# Shaping a minibinder for a NadR-type adenylyltransferase

The target is a NadR-type nicotinamide-nucleotide adenylyltransferase from Thermoflexibacteraceae, possibly just one domain of it. The site is a mostly helical surface mixing aromatic, aliphatic and polar side chains.

Target: MNEIVKKVVIFGPESTGKTTLAKQLAIYFHTLWCPEFTRAYLTMKNHLEGRYAKHIVSTYADIEPMAIGQIALEDSLEGQAQNLIFYDTNLLTNLIYSNYYFQKHPAWLPRAVVNRKYDLYLLLDVDVVWEADPLRDRPYARSEMHALFKNALIHHQQNFIEIRGLGEDRLQNAVRAVRDFFKLKETQ

Starting binder: MSKDKDKDKDKKKELEELEEELEELELEFVMAFMEAFKDIYDDDDDDPYKFKKKKRAAFKKIAKGYEKKAPKLLKKYLDILIELDKDKK

This is the structural model for those sequences.
């Protein structure tokens, strides 16, 4: 048995279909995916504060608990997979959003990002968002967010592959990227 | 109605029940996390070692409950999804 688990992050701006692809890859490779802690955290916070579910309300004070919760969630699942595990984002996203929205971050967060190791990032293309996005306002704003995520991967010297395409083509491109990167045998 | 359609309907209903159970577990984890975070002294000390040790130790206790339950539910959820995907072939 190969005892080293390969860690693949599904990465990109909000509304790029990361969760869907993470589930599809987990099905294809017969393994687990790690859900995004931030969504559950904000859902609960909004519920407890009586806010409208449509609008995510986060402040700088939320960055630290979201990051720590993400670490706890990832740690709870990593030992449960055998060959591969897929992550619906990770701490690097928390760092990117902290800097983008608040122009600061918790002092410990950059080192925590560096200390958590992942083998491959699949960076999703913003140009292929299918879902009805009622808040889609500007193509340039979405390209700006994509560049932020890509530049963060380059700055942190991460291995990544950009995934293009829609629906089944996107899944097949992602499967091929994972297989080629890890030199896995093809499935018939 | 065929027996294969009845099996798929039962599997889809089981998925819905597992999704609810997973959501409840995530909300329980988040609620416990929020209570523990509220009770921990808010330390503005920028020392990464002190911060990590205090807050990580507290959250490690909370994560232990999640560590016992969440992987089992996620594996069961994926097993059913895999079964449904095979039935599409």
């Amino acid at each position: 048995m190969n005892e080293i688990v390969k860690k693949v992050v599904i990465f990109g701006p909000e509304s790029t279909g990361k969760t869907t692809l993470a589930k599809q890859l987990a099905i294809y490779f017969h393994t687990l995916w790690c859900p995004e802690f931030t969504r559950a955290y904000l859902t609960m916070k909004n519920h407890l504060e009586g806010r409208y579910a449509k609008h995510i309300v986060s402040t700088y004070a939320d960055i630290e608990p979201m990051a720590i919760g993400q670490i706890a969630l990832e740690d709870s699942l990593e030992g449960q997979a055998q060959n591969l595990i897929f992550y619906d984002t990770n701490l690097l996203t928390n760092l990117i959003y902290s800097n983008y929205y608040f122009q600061k971050h918790p002092a410990w967060l950059p080192r925590a990002v560096v200390n958590r190791k992942y083998d491959l990032y699949l960076l999703l293309d913003v140009d292929v968002v299918w879902e009805a996005d009622p808040l889609r306002d500007r193509p340039y704003a979405r390209s700006e967010m994509h560049a932020l995520f890509k530049n963060a991967l380059i700055h942190h010297q991460q291995n990544f592959i950009e995934i293009r395409g829609l629906g089944e083509d996107r899944l097949q491109n992602a499967v091929r990227a994972v297989r080629d990167f890890f030199k896995l045998k093809e499935t018939q | 109605m065929s027996k294969d359609k009845d099996k798929d309907k039962d599997k889809k209903k089981e998925l819905e029940e597992l999704e609810e159970e997973l959501e409840e577990l995530e909300l329980e984890f988040v609620m416990a996390f929020m209570e523990a975070f509220k009770d921990i002294y808010d330390d503005d000390d920028d020392d990464p070692y002190k911060f990590k040790k205090k807050k990580r130790a507290a959250f490690k206790k909370i994560a232990k409950g999640y560590e016992k339950k969440a992987p089992k539910l996620l594996k069961k959820y994926l097993d059913i999804l895999i079964e449904l995907d095979k039935d599409k072939k």

The 89-residue binder meets the site with two helices. Each mutant modifies the incumbent, the best design so far, and residues belong to the binder unless labelled as the target's. All structures and binding outcomes here are computed, not measured.

## Mutant 1

The replacements are Leu27→Trp, Phe33→Arg, Ala63→Ile and Leu78→Trp. Leu27 touches target Met44, Phe33 nestles among target Phe37, Tyr41, Pro65, Ile68 and Gly69, and the others graze the site. Which binds more tightly, mutant or incumbent?

Result: The incumbent, by prediction. The mutant cannot be placed reliably. Burying arginine in a hydrophobic patch may be costly, but the added bulk elsewhere is also suspect.

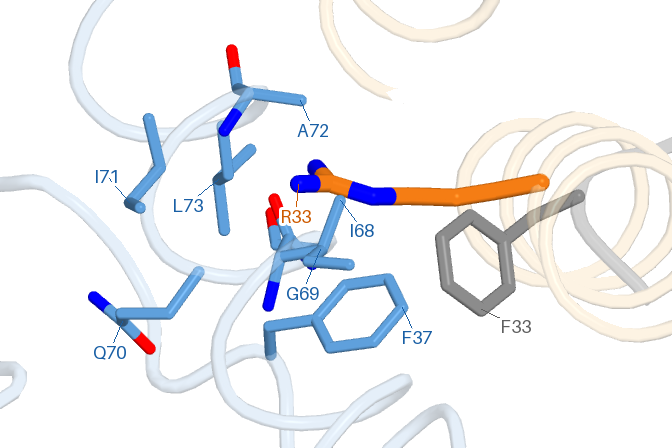
Phe33→Arg overlaid on the earlier pose near target Phe37, Ile68 and Gly69, with the old side chain gray, the new orange and the target blue. Dashes in these pictures mark polar contacts in a single prediction; a bond that most other predictions lack is treated as absent in the text.

## Mutant 2

Phe37 touches target Pro65, and Arg56 sits near target Arg116. How would Phe37→Trp with Arg56→Val change engagement?

Result: Predicted engagement strengthens greatly, making this the incumbent. Trp37 spans target Glu64, Pro65 and Ile68, while Val56 meets target Ile68 and Ile71. A broader ring and relief from charge repulsion may both help.

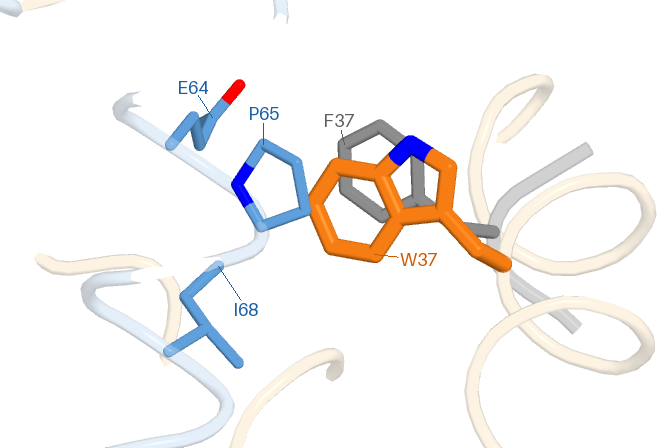
Phe37→Trp beside target Glu64, Pro65 and Ile68.

## Mutant 3

Pro48 shares a backbone hydrogen bond with target Trp108, Tyr49 touches target Ala107, and Val56 rests against target Ile68 and Ile71. What is the effect of Pro48→Met, Tyr49→Ser and Val56→Trp?

Result: Very unfavourable for predicted binding. Met48 reaches target Ile68 and Trp108, but the hydrogen bond goes, and Ser49 and Trp56 find no lasting partner. Tryptophan may be too large for valine's spot.

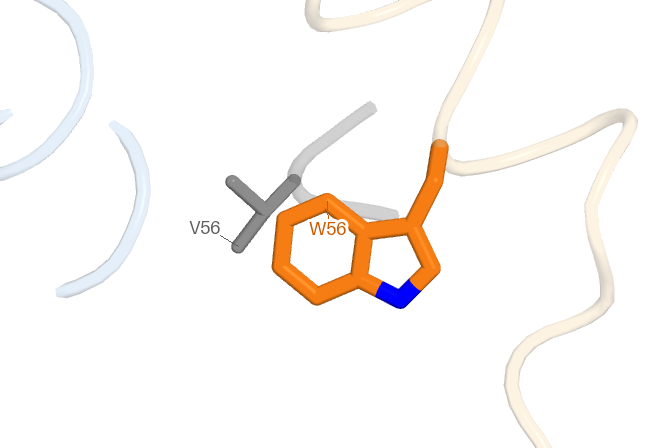
Val56→Trp with the old binder overlaid on the new pose and no target residue within drawing range.

## Mutant 4

Neither Glu19 nor Ala70 holds a steady target contact. Is Glu19→Asn with Ala70→Arg positive, negative or null for affinity?

Result: Positive, the prediction says, and the pair carries forward. Asn19 stays uninvolved, while Arg70 hydrogen-bonds to the backbone of target Trp33 and leans on target Pro35. Arginine's reach is the likelier explanation.

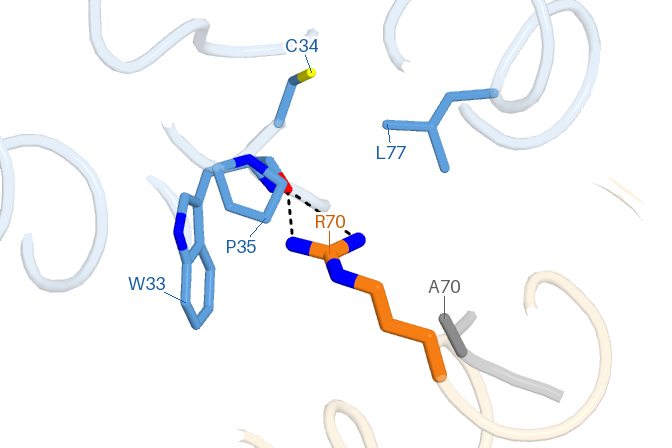
Ala70→Arg near target Trp33, Cys34 and Pro35.

## Mutant 5

Pro48 and Tyr49 still engage target Trp108 and Ala107. How do Pro48→Ala and Tyr49→Glu rate as a modification?

Result: Very harmful to modelled binding. Both positions disengage, and Phe51 loses target Ile71 and Trp108. Proline's rigid ring may help organise this end of the second helix.

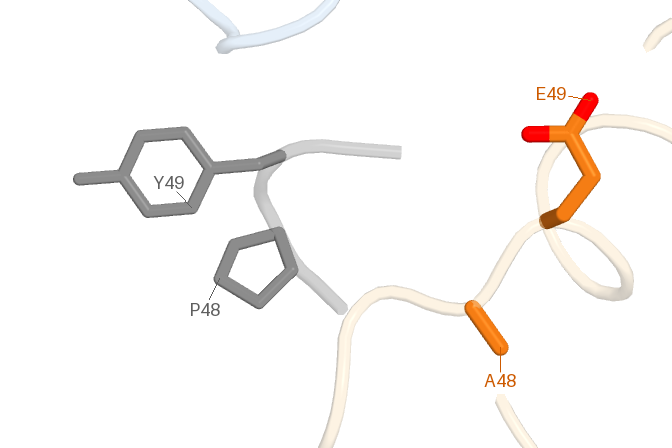
Pro48→Ala and Tyr49→Glu with the old binder overlaid on the new pose and no target residue nearby.

## Mutant 6

Val30 touches target Ala40 and Met44, Met31 also touches that methionine, and Lys52 lies along target Ile68 and Trp108. Is a mutant with Val30→Phe, Met31→Val and Lys52→Leu worth synthesizing for tighter binding?

Result: No, it is predicted to bind far worse. Leu52 adds target Ile71, but Val31 disengages and Phe30 turns toward target Tyr41 and Leu48. Phe33 and Met34 both lose contacts, suggesting that the new ring crowds them.

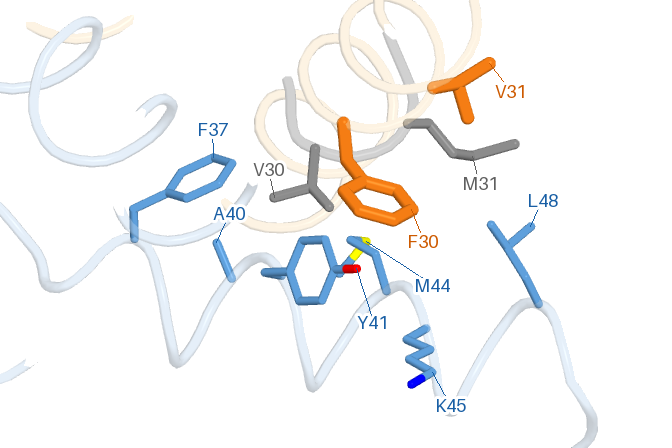
Val30→Phe and Met31→Val near target Ala40, Tyr41, Met44 and Leu48.

## Mutant 7

Pro48→Met alters the residue bonded to target Trp108, and Lys55→Ile one that touches target Ile68. Does mutant or incumbent bind more tightly?

Result: The incumbent, by a wide predicted margin. No trustworthy pose emerges, so contacts cannot explain the loss, though removing Pro48 is a recurring suspect.

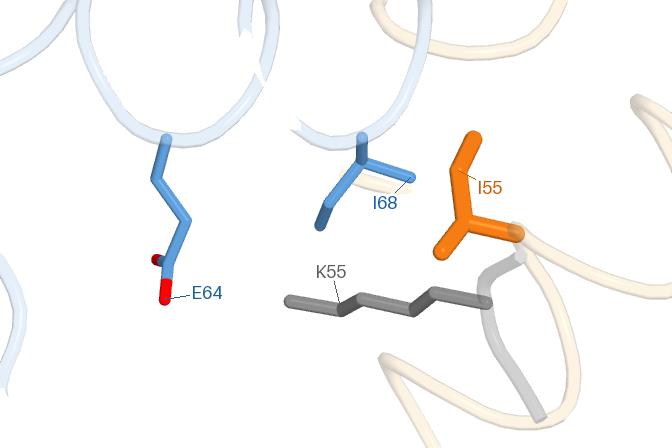
Lys55→Ile near target Glu64 and Ile68.

## Mutant 8

Tyr49 touches target Ala107, Leu74 covers target Leu32 and Trp33, and Ile82 brushes target His30. How would Tyr49→Asp, Leu74→Ile and Ile82→Val affect engagement?

Result: It strengthens in the model, and this becomes the incumbent. Asp49 hydrogen-bonds to the backbone of target Ala107, Ile74 keeps leucine's partners, and Val82 has no steady contact. The new bond may contribute, although no replacement is tested alone.

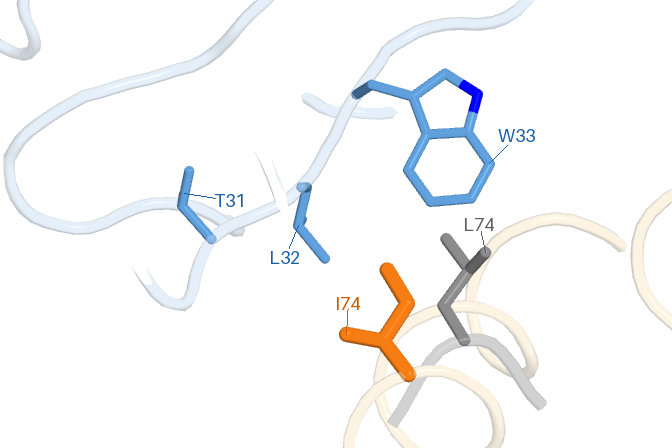
Leu74→Ile beside target Thr31, Leu32 and Trp33.

## Mutant 9

Next come Leu27→Gly, Asp47→Gln, Lys52→Met and Glu67→Leu. Leu27 touches target Met44, loop residue Asp47 is unengaged, Lys52 meets target Ile68 and pairs with target Glu64, and Glu67 touches target Leu73 and Leu77. What happens to binding?

Result: The predicted effect is favourable, and all four carry forward. Met52 lies against target Ile68 and Trp108, while the other three make little or no contact. Lys55 takes over the salt bridge to target Glu64, and Asp49 trades its backbone bond for a salt bridge to target Arg111. Methionine plausibly suits these greasy neighbours better than lysine.

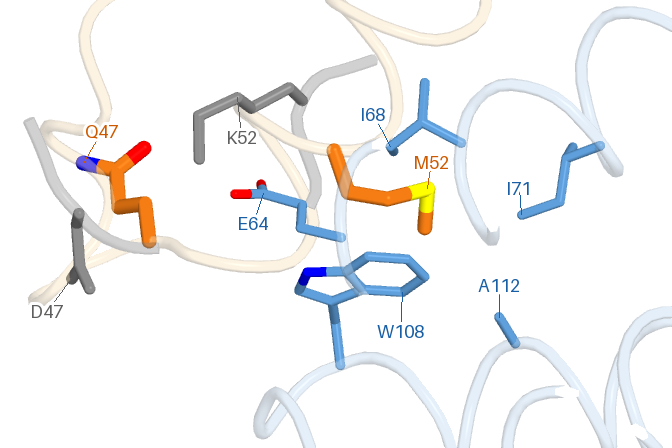
Lys52→Met and Asp47→Gln near target Glu64, Ile68 and Trp108.

## Mutant 10

Met34 sits among target Tyr41, Met44, Lys45 and Leu48, while Gly65 has no regular partner. Is Met34→Ile with Gly65→Asp positive, negative or null for affinity?

Result: Negative, by prediction. Ile34 keeps the same partners and Asp65 finds none, but Val30 loses target Phe37. Branched isoleucine may fit less comfortably than flexible methionine.

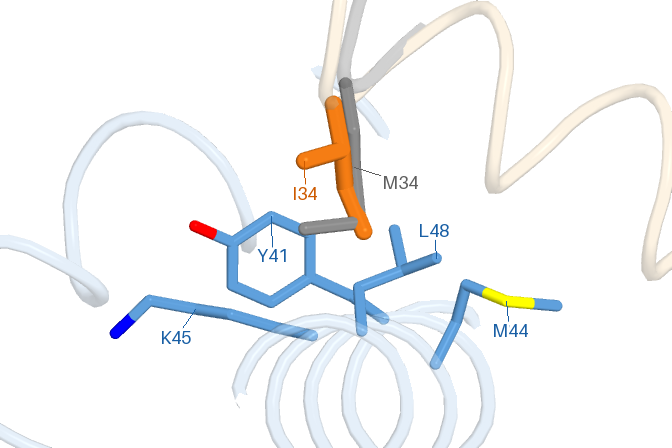
Met34→Ile among target Tyr41, Met44, Lys45 and Leu48.

## Mutant 11

Met34→Ile returns at the same patch, now with Ala63→Val, whose alanine skims target Ala72 and Ser76. How does this modification rate?

Result: Harmful to expected binding, even though Val63 settles against target Ala72, Leu73 and Ser76. Val30 again loses target Phe37, pointing toward Ile34 as a shared cause.

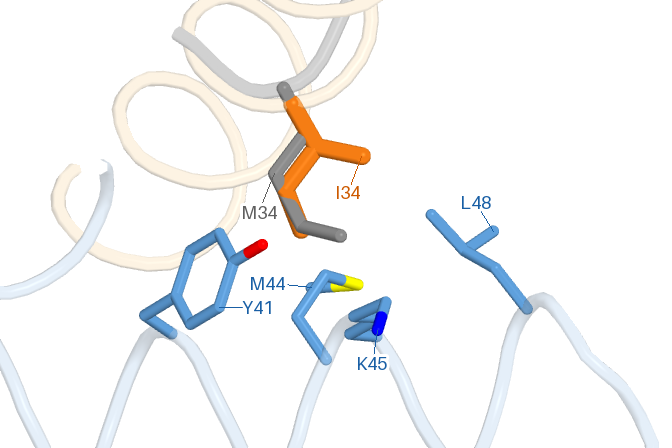
Met34→Ile beside target Tyr41, Met44, Lys45 and Leu48.

## Mutant 12

Gly27 grazes target Met44, and Val30 touches target Phe37, Ala40 and Met44. Is Gly27→Leu with Val30→Ala worth synthesizing?

Result: Probably not; predicted binding looks about the same, so the incumbent stays. Leu27 reaches target Ala40, Thr43 and Met44, while Ala30 keeps only target Ala40. Gain and loss may cancel.

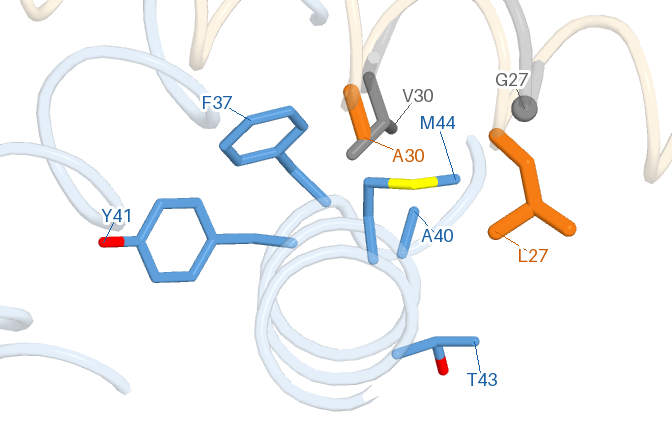
Gly27→Leu and Val30→Ala near target Phe37, Ala40, Thr43 and Met44.

## Mutant 13

Glu26 touches target Pro35, Phe29 target Phe37 and Leu73, and Tyr77 target Ile27. Which binds more tightly, the incumbent or a mutant with Glu26→Ile, Phe29→Ile and Tyr77→Val?

Result: The incumbent is predicted to be far tighter. Ile26 adds target Leu73, but Ile29 disengages and Val77 merely brushes target Leu32. The pose shifts and Arg70 loses its hydrogen bond, perhaps because both aromatic rings served as supports.

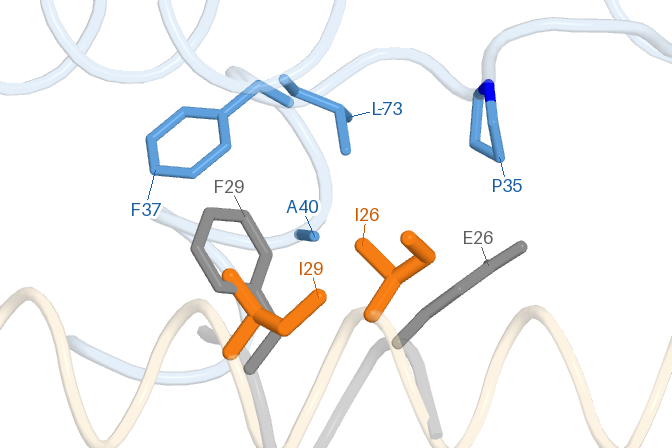
Glu26→Ile and Phe29→Ile near target Pro35, Phe37 and Leu73.

## Mutant 14

Phe33 occupies the patch around target Phe37, Val56 touches target Ile68 and Ile71, Pro71 meets target Gln80, and Ile74 covers target Leu32 and Trp33. How would Phe33→Tyr, Val56→Leu, Pro71→Lys and Ile74→Gly change engagement?

Result: Modelled engagement weakens sharply. Tyr33 adds hydrogen bonds to the backbone of target Pro65 and Gly69, but Leu56 slips off target Ile68, Lys71 hardly makes contact and Gly74 makes none. Lost packing may outweigh the new bonds.

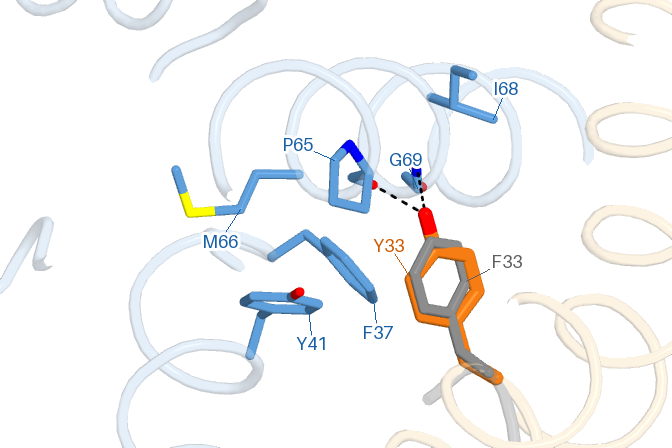
Phe33→Tyr among target Phe37, Tyr41, Pro65 and Gly69.

## Mutant 15

Val30 touches target Phe37, Ala40 and Met44, while Pro48 now only skims target Trp108 and Arg111. What is the effect of Val30→Pro with Pro48→Val?

Result: Strongly unfavourable for computed binding. Pro30 loses target Met44, and Val48 only grazes target Trp108. Proline in mid-helix breaks backbone hydrogen bonding, a likely cost on top of losing Pro48.

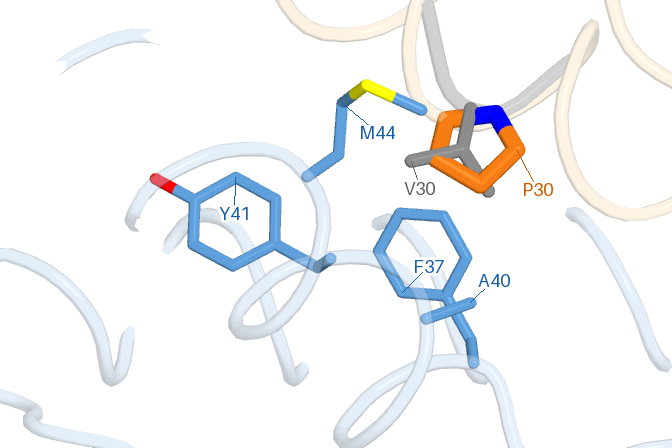
Val30→Pro near target Phe37, Ala40 and Met44.

## Mutant 16

Glu26 touches target Pro35, Phe29 target Phe37 and Leu73, and Leu78 target Ile27 and His30; Asp49 pairs with target Arg111. Are Glu26→Gln, Phe29→Pro, Asp49→Gly and Leu78→Phe together positive, negative or null?

Result: Strongly negative for predicted affinity. Gln26 bonds to the backbone of target Glu36 and Phe78 broadens its contacts, but Pro29 and Gly49 disengage. A distorted helix and the missing salt bridge are plausible causes.

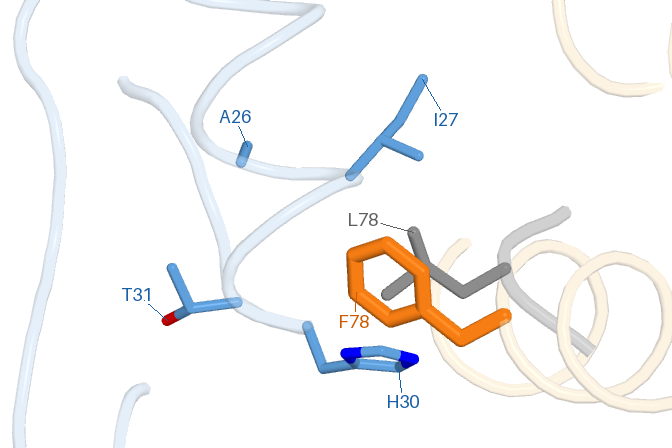
Leu78→Phe beside target Ala26, Ile27, His30 and Thr31.

## Mutant 17

Phe33 contacts target Phe37, Tyr41, Pro65 and Gly69, while Lys55 pairs with target Glu64 and touches target Ile68. How do Phe33→Ile and Lys55→Val rate?

Result: Very harmful, according to the prediction. Ile33 retains only target Phe37, and Val55 only target Ile68. Isoleucine probably underfills the ring's space, and valine cannot form a salt bridge.

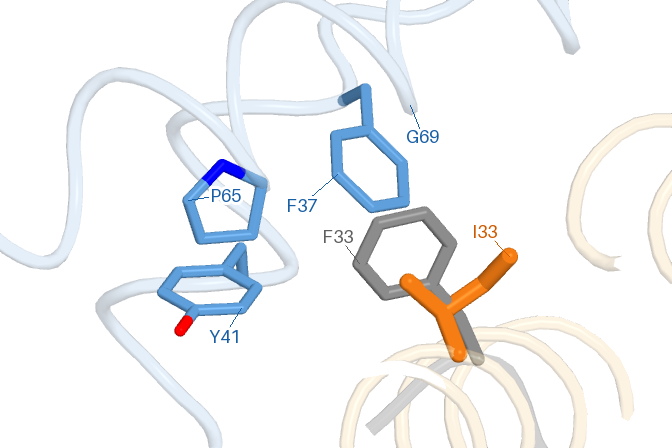
Phe33→Ile near target Phe37, Tyr41, Pro65 and Gly69.

## What this target wants

The best design is mutant 9, which accumulates the replacements of mutants 2, 4, 8 and 9. It is predicted to bind far better than the start, with a confidently modelled interface.

Final binder: MSKDKDKDKDKKKELEELNEELEELEGEFVMAFMEAWKDIYDDDDDQPDKFMKKKVAAFKKIAKGYLKKRPKLIKKYLDILVELDKDKK

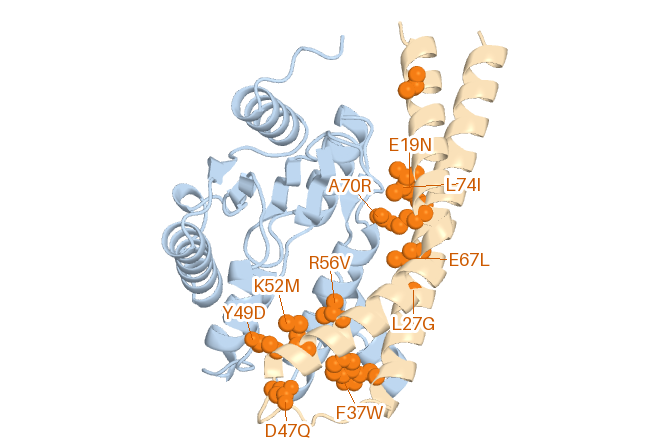
The final complex, with the target pale blue, the binder pale orange and changed side chains as orange spheres.

Because replacements came in groups, individual preferences are inferences. On the first helix, the predictions favor aromatic rings at 29, 33 and 37, covering the surface from target Phe37 to Pro65 and Ile68. Beside target Met44, they favor a small side chain at 30 and flexible methionines at 31 and 34.

On the second helix, they favor Pro48, then hydrophobic Met52 and compact Val56 around target Ile68, with Ile74 and Tyr77 covering target Leu32, Trp33 and Ile27. Charges fit where they have partners: Asp49 with target Arg111, Lys55 with target Glu64, and Arg70 with the backbone of target Trp33.

The predictions argue against removing Pro48, putting proline inside the first helix, shrinking the aromatic anchors, adding bulk at 30 or 56, and placing arginine at 33 or isoleucine at 34.